Designing a minibinder for a pentatricopeptide repeat protein

The site on this flowering-plant pentatricopeptide repeat-containing protein poses a mixed chemical problem. Nonpolar side chains lie among acidic and basic ones, across helices and loops, so a binder must cover greasy surface without stranding the polar groups it takes out of water.

Target sequence: MFVYKILDGCPDVLTLKKLHAQVLVIDHLHSNPSIGIKLMRAYSSFGEPKTTWKVFDEIPAADKNIVFFNVMIRSYVNNCMYGEALLVYMNMWRYGLVPDNYTFPCVLKACSVSENLKVGLQIHAAIDNEAE

Starting binder, 66 residues long: MTEEEIEAIVERDWAIVAAGRKKKSAEQPENYGDADDPEEVAAFLAENKPDFREGLRVYLKLLAAQ

Modelled complex:
Amino acid sequence: MFVYKILDGCPDVLTLKKLHAQVLVIDHLHSNPSIGIKLMRAYSSFGEPKTTWKVFDEIPAADKNIVFFNVMIRSYVNNCMYGEALLVYMNMWRYGLVPDNYTFPCVLKACSVSENLKVGLQIHAAIDNEAE
Amino acid sequence: MTEEEIEAIVERDWAIVAAGRKKKSAEQPENYGDADDPEEVAAFLAENKPDFREGLRVYLKLLAAQ
């Protein structure tokens, strides 16, 4: 509870790394995946996609829902790491997760820059399925 | 495919995505937040609408060039 309060409005990367270390010592990621999302959003806001990925990777596979994937993809896209964003998107399907309204924009951006017609066709078809 | 046809598809598909957000928020607010909160709507539009429109436009132009 205290960690949630401090993560909202964390002023810099150094403070964030100290809070992250406290989260790992207490094993909060295992018991409360919501802290994982807050850490990922915070590192992403500081332009730290590699650290955002490390948090993502530490979350148990059973706890990784669509929100975790969308935050990771957006972090890579915002840092112009389009190949990495597409790899996360492709891996999302292996988790049995289907793209949604937060997935479509960032994946389309990555596809357009990468000129990846196959992924573009896949995501465009998924948008048509959403209209049902 | 003309530029006008491309823009029509982009606007139609964006409307689908925007409606899908509202539907998911109504069904699962714990995961997708409040669809009617003006601050959440503004944040979604600012982050996602430009990427979607530009990305889909480029994709459709690439497809038309095949």

None of these binders has been made or tested, and all structures and outcomes are computed. The binder meets the target through two helices and adjoining loops. Each variant is built on the current lead, initially the starting design, and compared with it. Residues belong to the binder unless marked as the target's.

1. Problem: Quick sanity check on V17→L: predicted gain, loss, or wash? Solution: A large loss. In helix 1, V17 rests against target N101 and F104, and leucine also reaches target D100 and I127. R21 gains a salt bridge to target D100, but K24 and Y32 lose their contacts with that residue. The extra bulk may disturb the neighbouring fit.

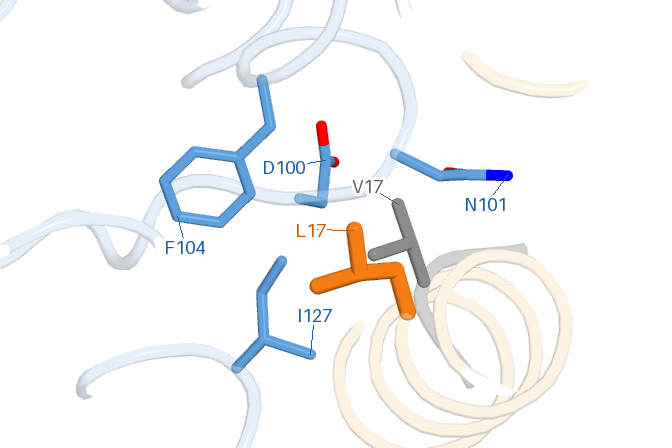
V17→L near target D100, N101, F104 and I127, with the old binder overlaid on the new pose, the old side chain gray, the new one orange and target residues blue. Each close-up shows one of several predicted models, with close polar atoms joined by dashes; only those that persist from model to model count as bonds in the text.

2. Problem: Categorise Y32→H with D51→K: affinity-enhancing, affinity-reducing, or affinity-neutral? Solution: Strongly affinity-reducing, as modelled. Loop residue 32 still touches target Y102 but loses its hydrogen bond to target D100. In helix 2, position 51 trades a salt bridge with target R74 and packing against target P105 and K109 for a hydrogen bond to target N78. Lysine probably suits this basic patch poorly, though either edit could be responsible.

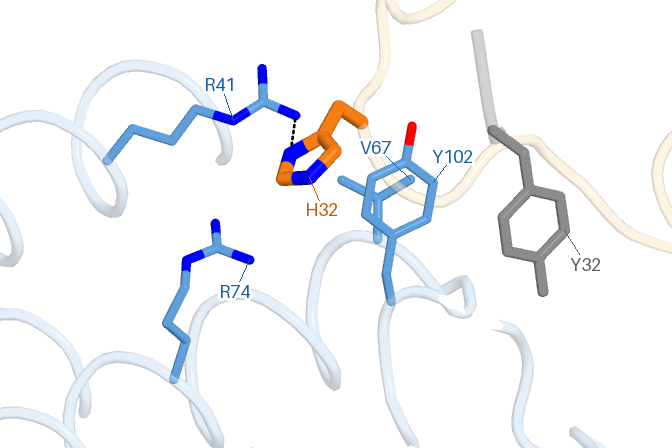
Y32→H near target R41, V67, R74 and Y102, with the old binder overlaid on the new pose.

3. Problem: Is the R12→I variant predicted to bind the target more tightly than the current lead? Solution: No, predicted binding is essentially unchanged, and the edit is not kept. R12 in helix 1 forms a salt bridge with target D128, whereas isoleucine makes no lasting contact. That bridge apparently contributes little.

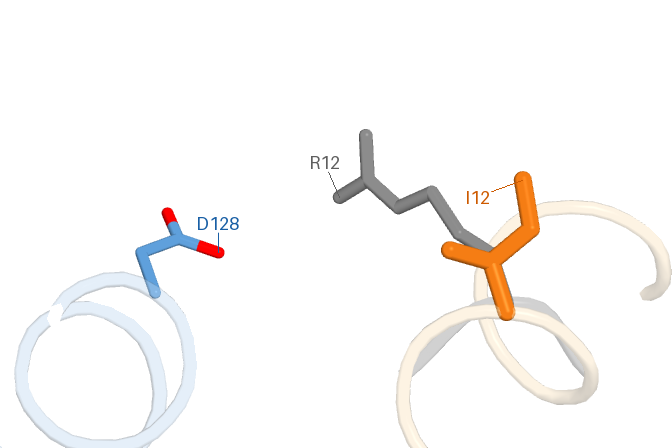
R12→I beside target D128.

4. Problem: Classify the computed effect of E54→D on affinity: enhancing, neutral, or detrimental? Solution: Neutral, so E54 stays. Neither acid holds a steady target contact from this helix 2 position. A backbone hydrogen bond appears between G20 and target N101, without evident benefit.

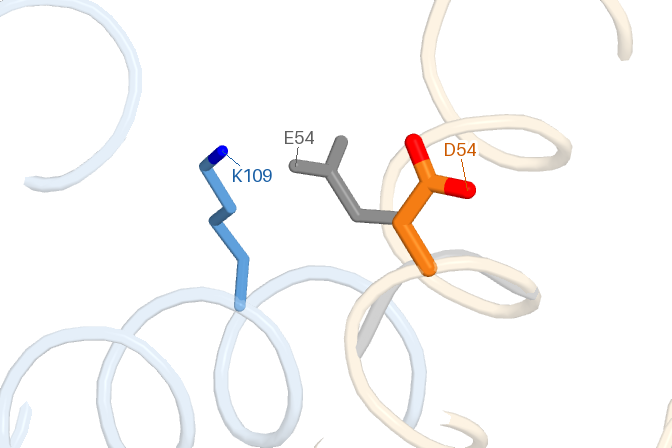
E54→D with target K109.

5. Problem: Quick check on F52→L: gain, loss, or wash? Solution: A large predicted loss. From helix 2, F52 lies against a nonpolar patch formed by target F104, P105, L108 and I127. With leucine, the binder cannot be placed reliably, suggesting that a smaller hydrophobic group cannot replace the broad ring.

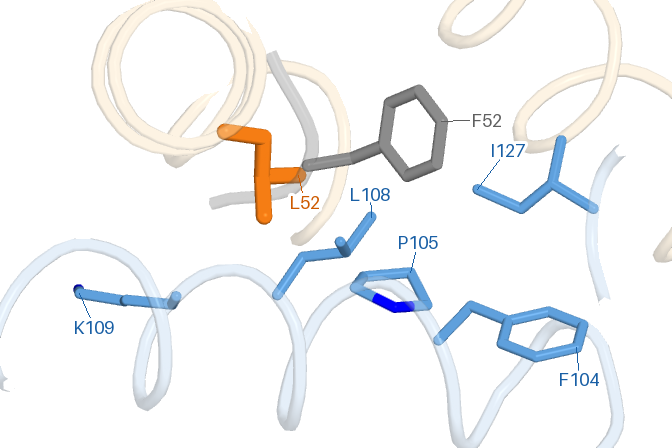
F52→L among target F104, P105, L108, K109 and I127.

6. Problem: Is N48→M expected to be affinity-enhancing, affinity-reducing, or affinity-neutral? Solution: Sharply affinity-reducing. N48 in helix 2 hydrogen-bonds to target R74 and touches target P105. Methionine lacks the amide for that bond, a plausible cause, although the variant's pose is too uncertain to confirm it.

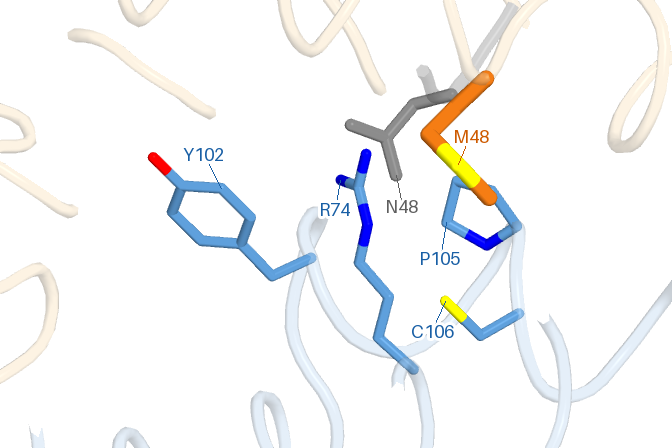
N48→M near target R74, Y102, P105 and C106.

7. Problem: Does the F52→M variant bind more tightly than the current lead? Solution: No; predicted binding is weaker. Methionine keeps the ring's contacts with target P105 and L108 but loses target F104 and I127. The binder shifts, and Y32 lets go of target D100 and Y102. A flexible chain seems to fill only part of the ring's role.

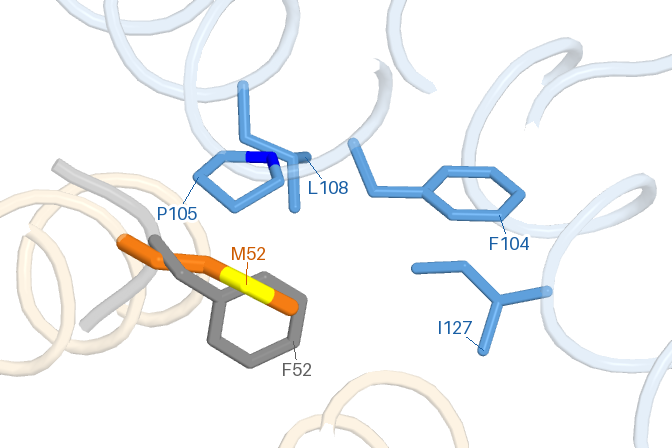
F52→M among target F104, P105, L108 and I127.

8. Problem: Classify V17→A with L56→M: enhancing, neutral, or detrimental to predicted affinity? Solution: Highly detrimental. V17 contacts target N101 and F104, while L56 in helix 2 contacts target L108 and H124. No dependable pose emerges for the variant. Poorer packing is a reasonable guess, but the edits' effects cannot be separated.

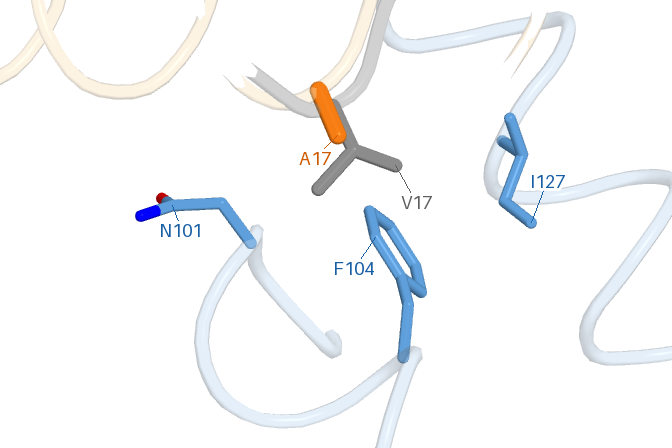
V17→A near target N101, F104 and I127, with the variant overlaid on the earlier pose.

9. Problem: Quick check on F52→V with G55→Q: gain, loss, or wash? Solution: A large computed loss, with no trustworthy pose. Valine is probably too short to span the nonpolar patch under F52. G55 in helix 2 only grazes target L108 and S112, and glutamine might crowd them. Either edit, or both, may matter.

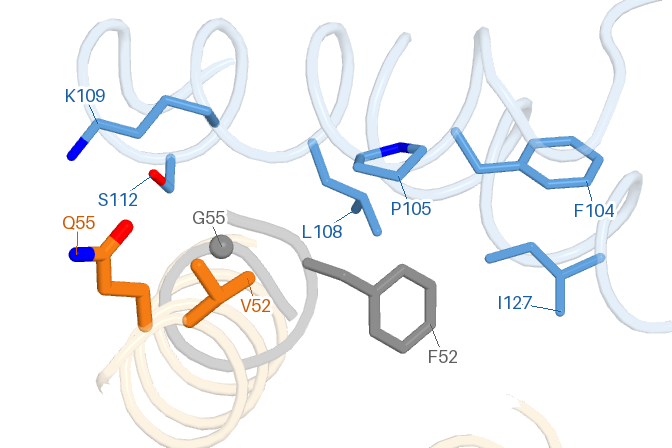
F52→V and G55→Q near target F104, P105, L108, S112 and I127, with the variant overlaid on the earlier pose.

10. Problem: Categorise I16→R: affinity-enhancing, affinity-reducing, or affinity-neutral? Solution: Affinity-reducing, by prediction. I16 in helix 1 leans on target E130 and A131. Arginine keeps the latter contact and forms a salt bridge with target D128. R21 also gains a bridge, to target D100, but K24 and Y32 lose their contacts there. The new charge pairs apparently fail to repay what is lost.

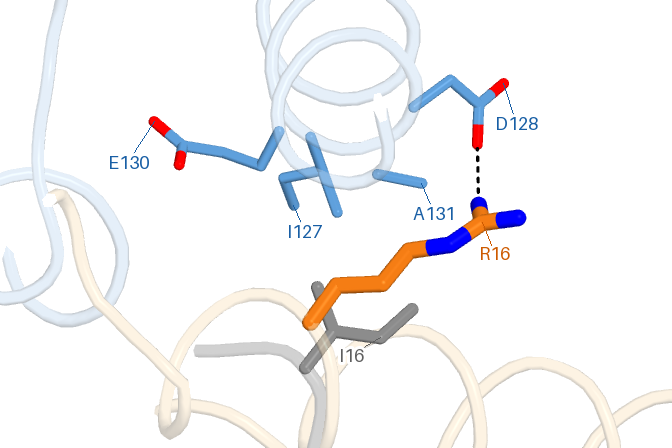
I16→R near target I127, D128, E130 and A131.

11. Problem: Does the Y32→E variant hold the target more tightly than the current lead? Solution: No; modelled binding is weaker. Tyrosine's hydrogen bond to target D100 and packing against target Y102 give way to a contact with target V67. The binder moves, and E47, N48 and D51 all lose target R74. Removing the ring and bringing an acid near target D100 may together unsettle the loop.

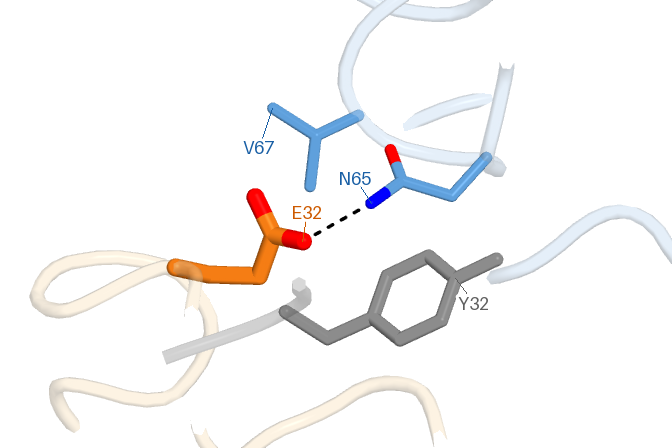
Y32→E near target N65 and V67, with the old binder overlaid on the new pose.

12. Problem: Is the predicted effect of K23→Y on affinity enhancing, neutral, or detrimental? Solution: Severely detrimental. K23 in helix 1 has no persistent target contact, yet the tyrosine variant cannot be positioned with confidence. The contacts do not explain this result.

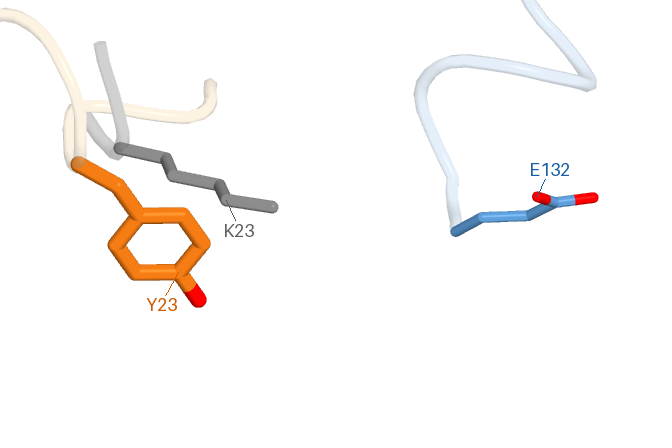
K23→Y with target E132, the variant overlaid on the earlier pose.

13. Problem: Quick sanity check on K24→R with N31→W: gain, loss, or wash? Solution: A predicted gain, and both edits enter the current lead. In helix 1, K24 simply rests against target D100, while arginine adds salt bridges to target D100 and E130. In the loop, N31 hardly reaches target V67, while tryptophan spreads over target S34, I37, V67 and F68. Charge pairing and wider nonpolar coverage could both help, but neither edit is tried alone.

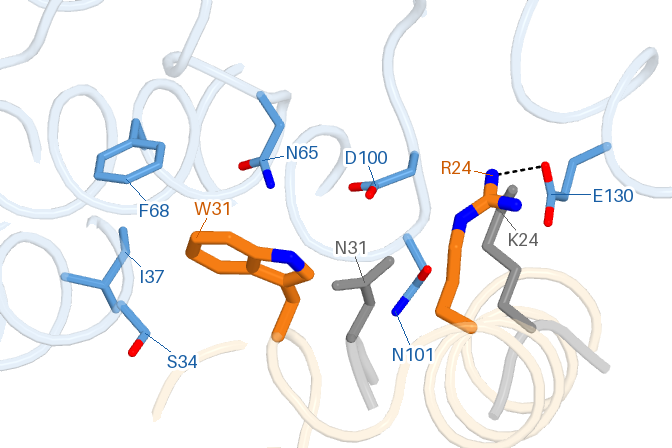
K24→R and N31→W with target S34, I37, F68, D100 and E130.

14. Problem: Categorise D13→V with Y59→N: affinity-enhancing, affinity-reducing, or affinity-neutral? Solution: Strongly affinity-reducing in the prediction. D13 in helix 1 hydrogen-bonds to target H124, and Y59 in helix 2 covers target L117, G120, L121 and H124. The variant's placement is unresolved. Valine cannot make that side-chain bond and asparagine offers much less surface, so both are suspects.

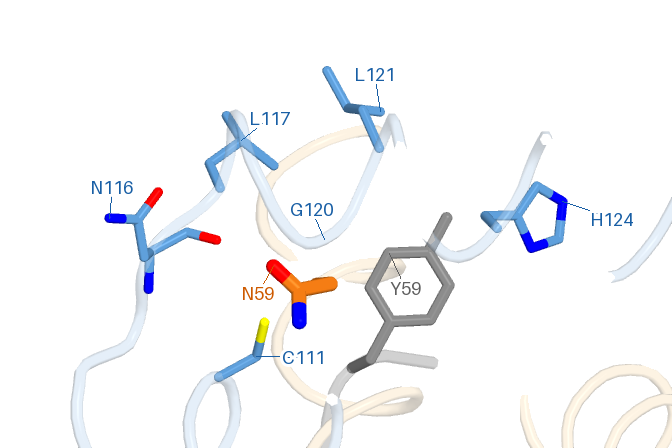
Y59→N near target L117, G120, L121 and H124.

15. Problem: Does the variant with D13→P and I16→M bind more tightly than the current lead? Solution: No; binding is predicted to be far weaker. The edits replace D13, the partner of target H124, and I16, which now touches target I127, E130 and A131. Proline may also distort helix 1, but without a reliable pose or separate variants the cause stays open.

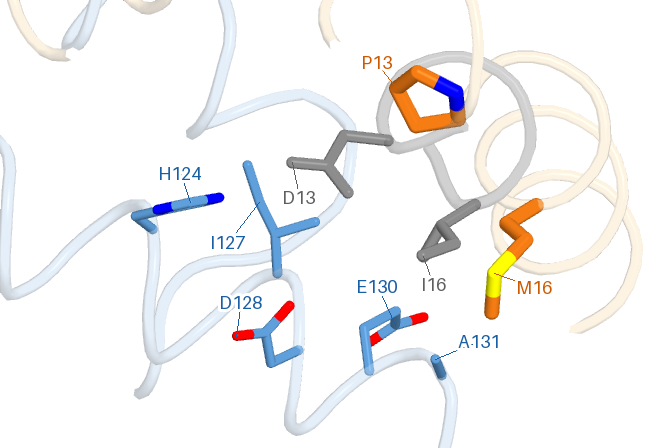
D13→P and I16→M near target H124, I127, D128, E130 and A131, with the variant overlaid on the earlier pose.

16. Problem: Classify the effect of R21→W on computed affinity: enhancing, neutral, or detrimental? Solution: Enhancing, and W21 joins R24 and W31 in the current lead. Like arginine at this helix 1 position, tryptophan touches and hydrogen-bonds to target Y102, but it also lies against target N101. Y32 gains packing with target N101 and a backbone hydrogen bond to target Y102. A closer fit around this target loop seems to outweigh E47's lost bonds to target R74 and N78.

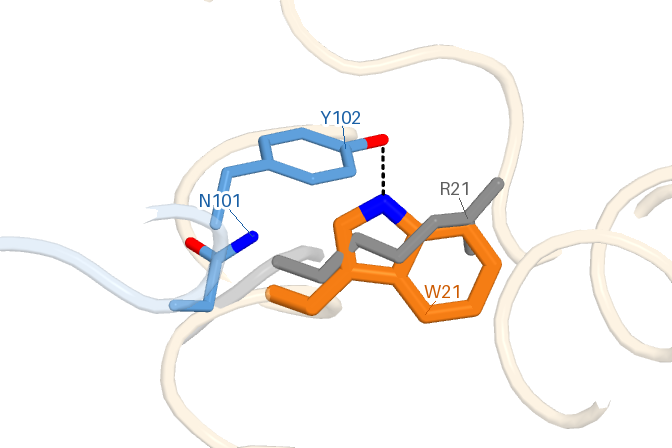
R21→W beside target N101 and Y102.

17. Problem: Quick check on K49→A: predicted gain, loss, or wash? Solution: A wash, so K49 stays. Neither side chain steadily engages the target from this helix 2 position, and a new contact between L62 and target L117 makes no evident difference.

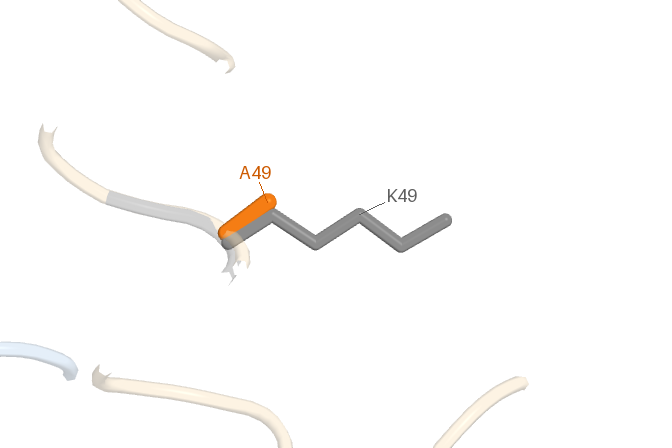
K49→A, with no target residue close enough to draw.

18. Problem: Is F44→A expected to be affinity-enhancing, affinity-reducing, or affinity-neutral? Solution: Greatly affinity-reducing. F44 in helix 2 presses against target Y102, while alanine has no stable contact. Despite some new contacts elsewhere, W21 loses its hydrogen bond to target Y102, and Y32 its packing with target D100 and N101. The phenyl ring may brace this whole cluster.

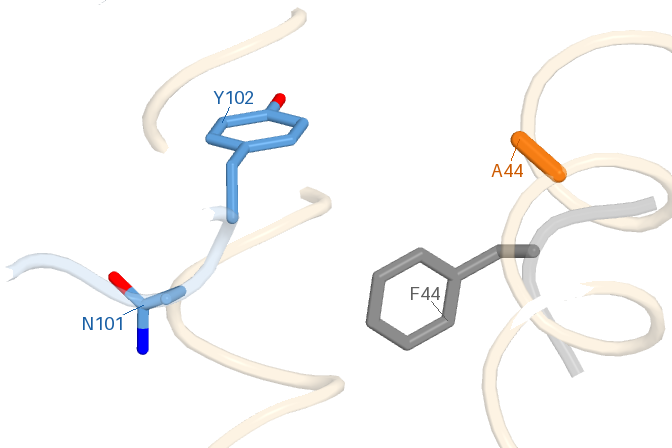
F44→A beside target N101 and Y102.

The best design overall carries R21→W, K24→R and N31→W. It is predicted to bind far better than the start, and its interface is modelled with confidence.

Final sequence: MTEEEIEAIVERDWAIVAAGWKKRSAEQPEWYGDADDPEEVAAFLAENKPDFREGLRVYLKLLAAQ

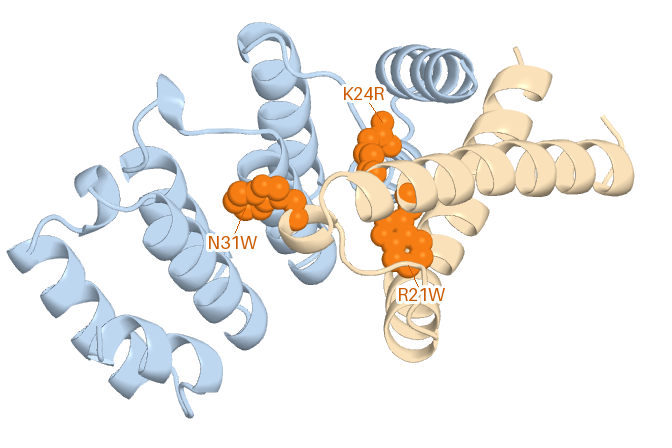
The whole final complex, with the target pale blue, the binder pale orange and the side chains that differ from the start as orange spheres.

What does this target want from a binder? The predictions favour aromatic side chains around the target loop from D100 to Y102, supplied by W21, Y32 and F44. They also favour phenylalanine at 52 against target F104, P105, L108 and I127, and an amide at 48 facing target R74. R24, near target D100 and E130, and W31, against target V67, are favoured as a pair. Valine does better than leucine at 17, and isoleucine better than arginine at 16. Acids at 13 and 51, leucine at 56 and tyrosine at 59 look worth keeping, though that evidence comes from combined edits.

The predictions argue against shrinking the interface rings, putting proline in helix 1, placing a positive charge opposite target R74, or trading established packing for a salt bridge. Positions 12, 49 and 54 tolerate the edits tried, but position 23 warns that a residue without steady contacts is not always free to change.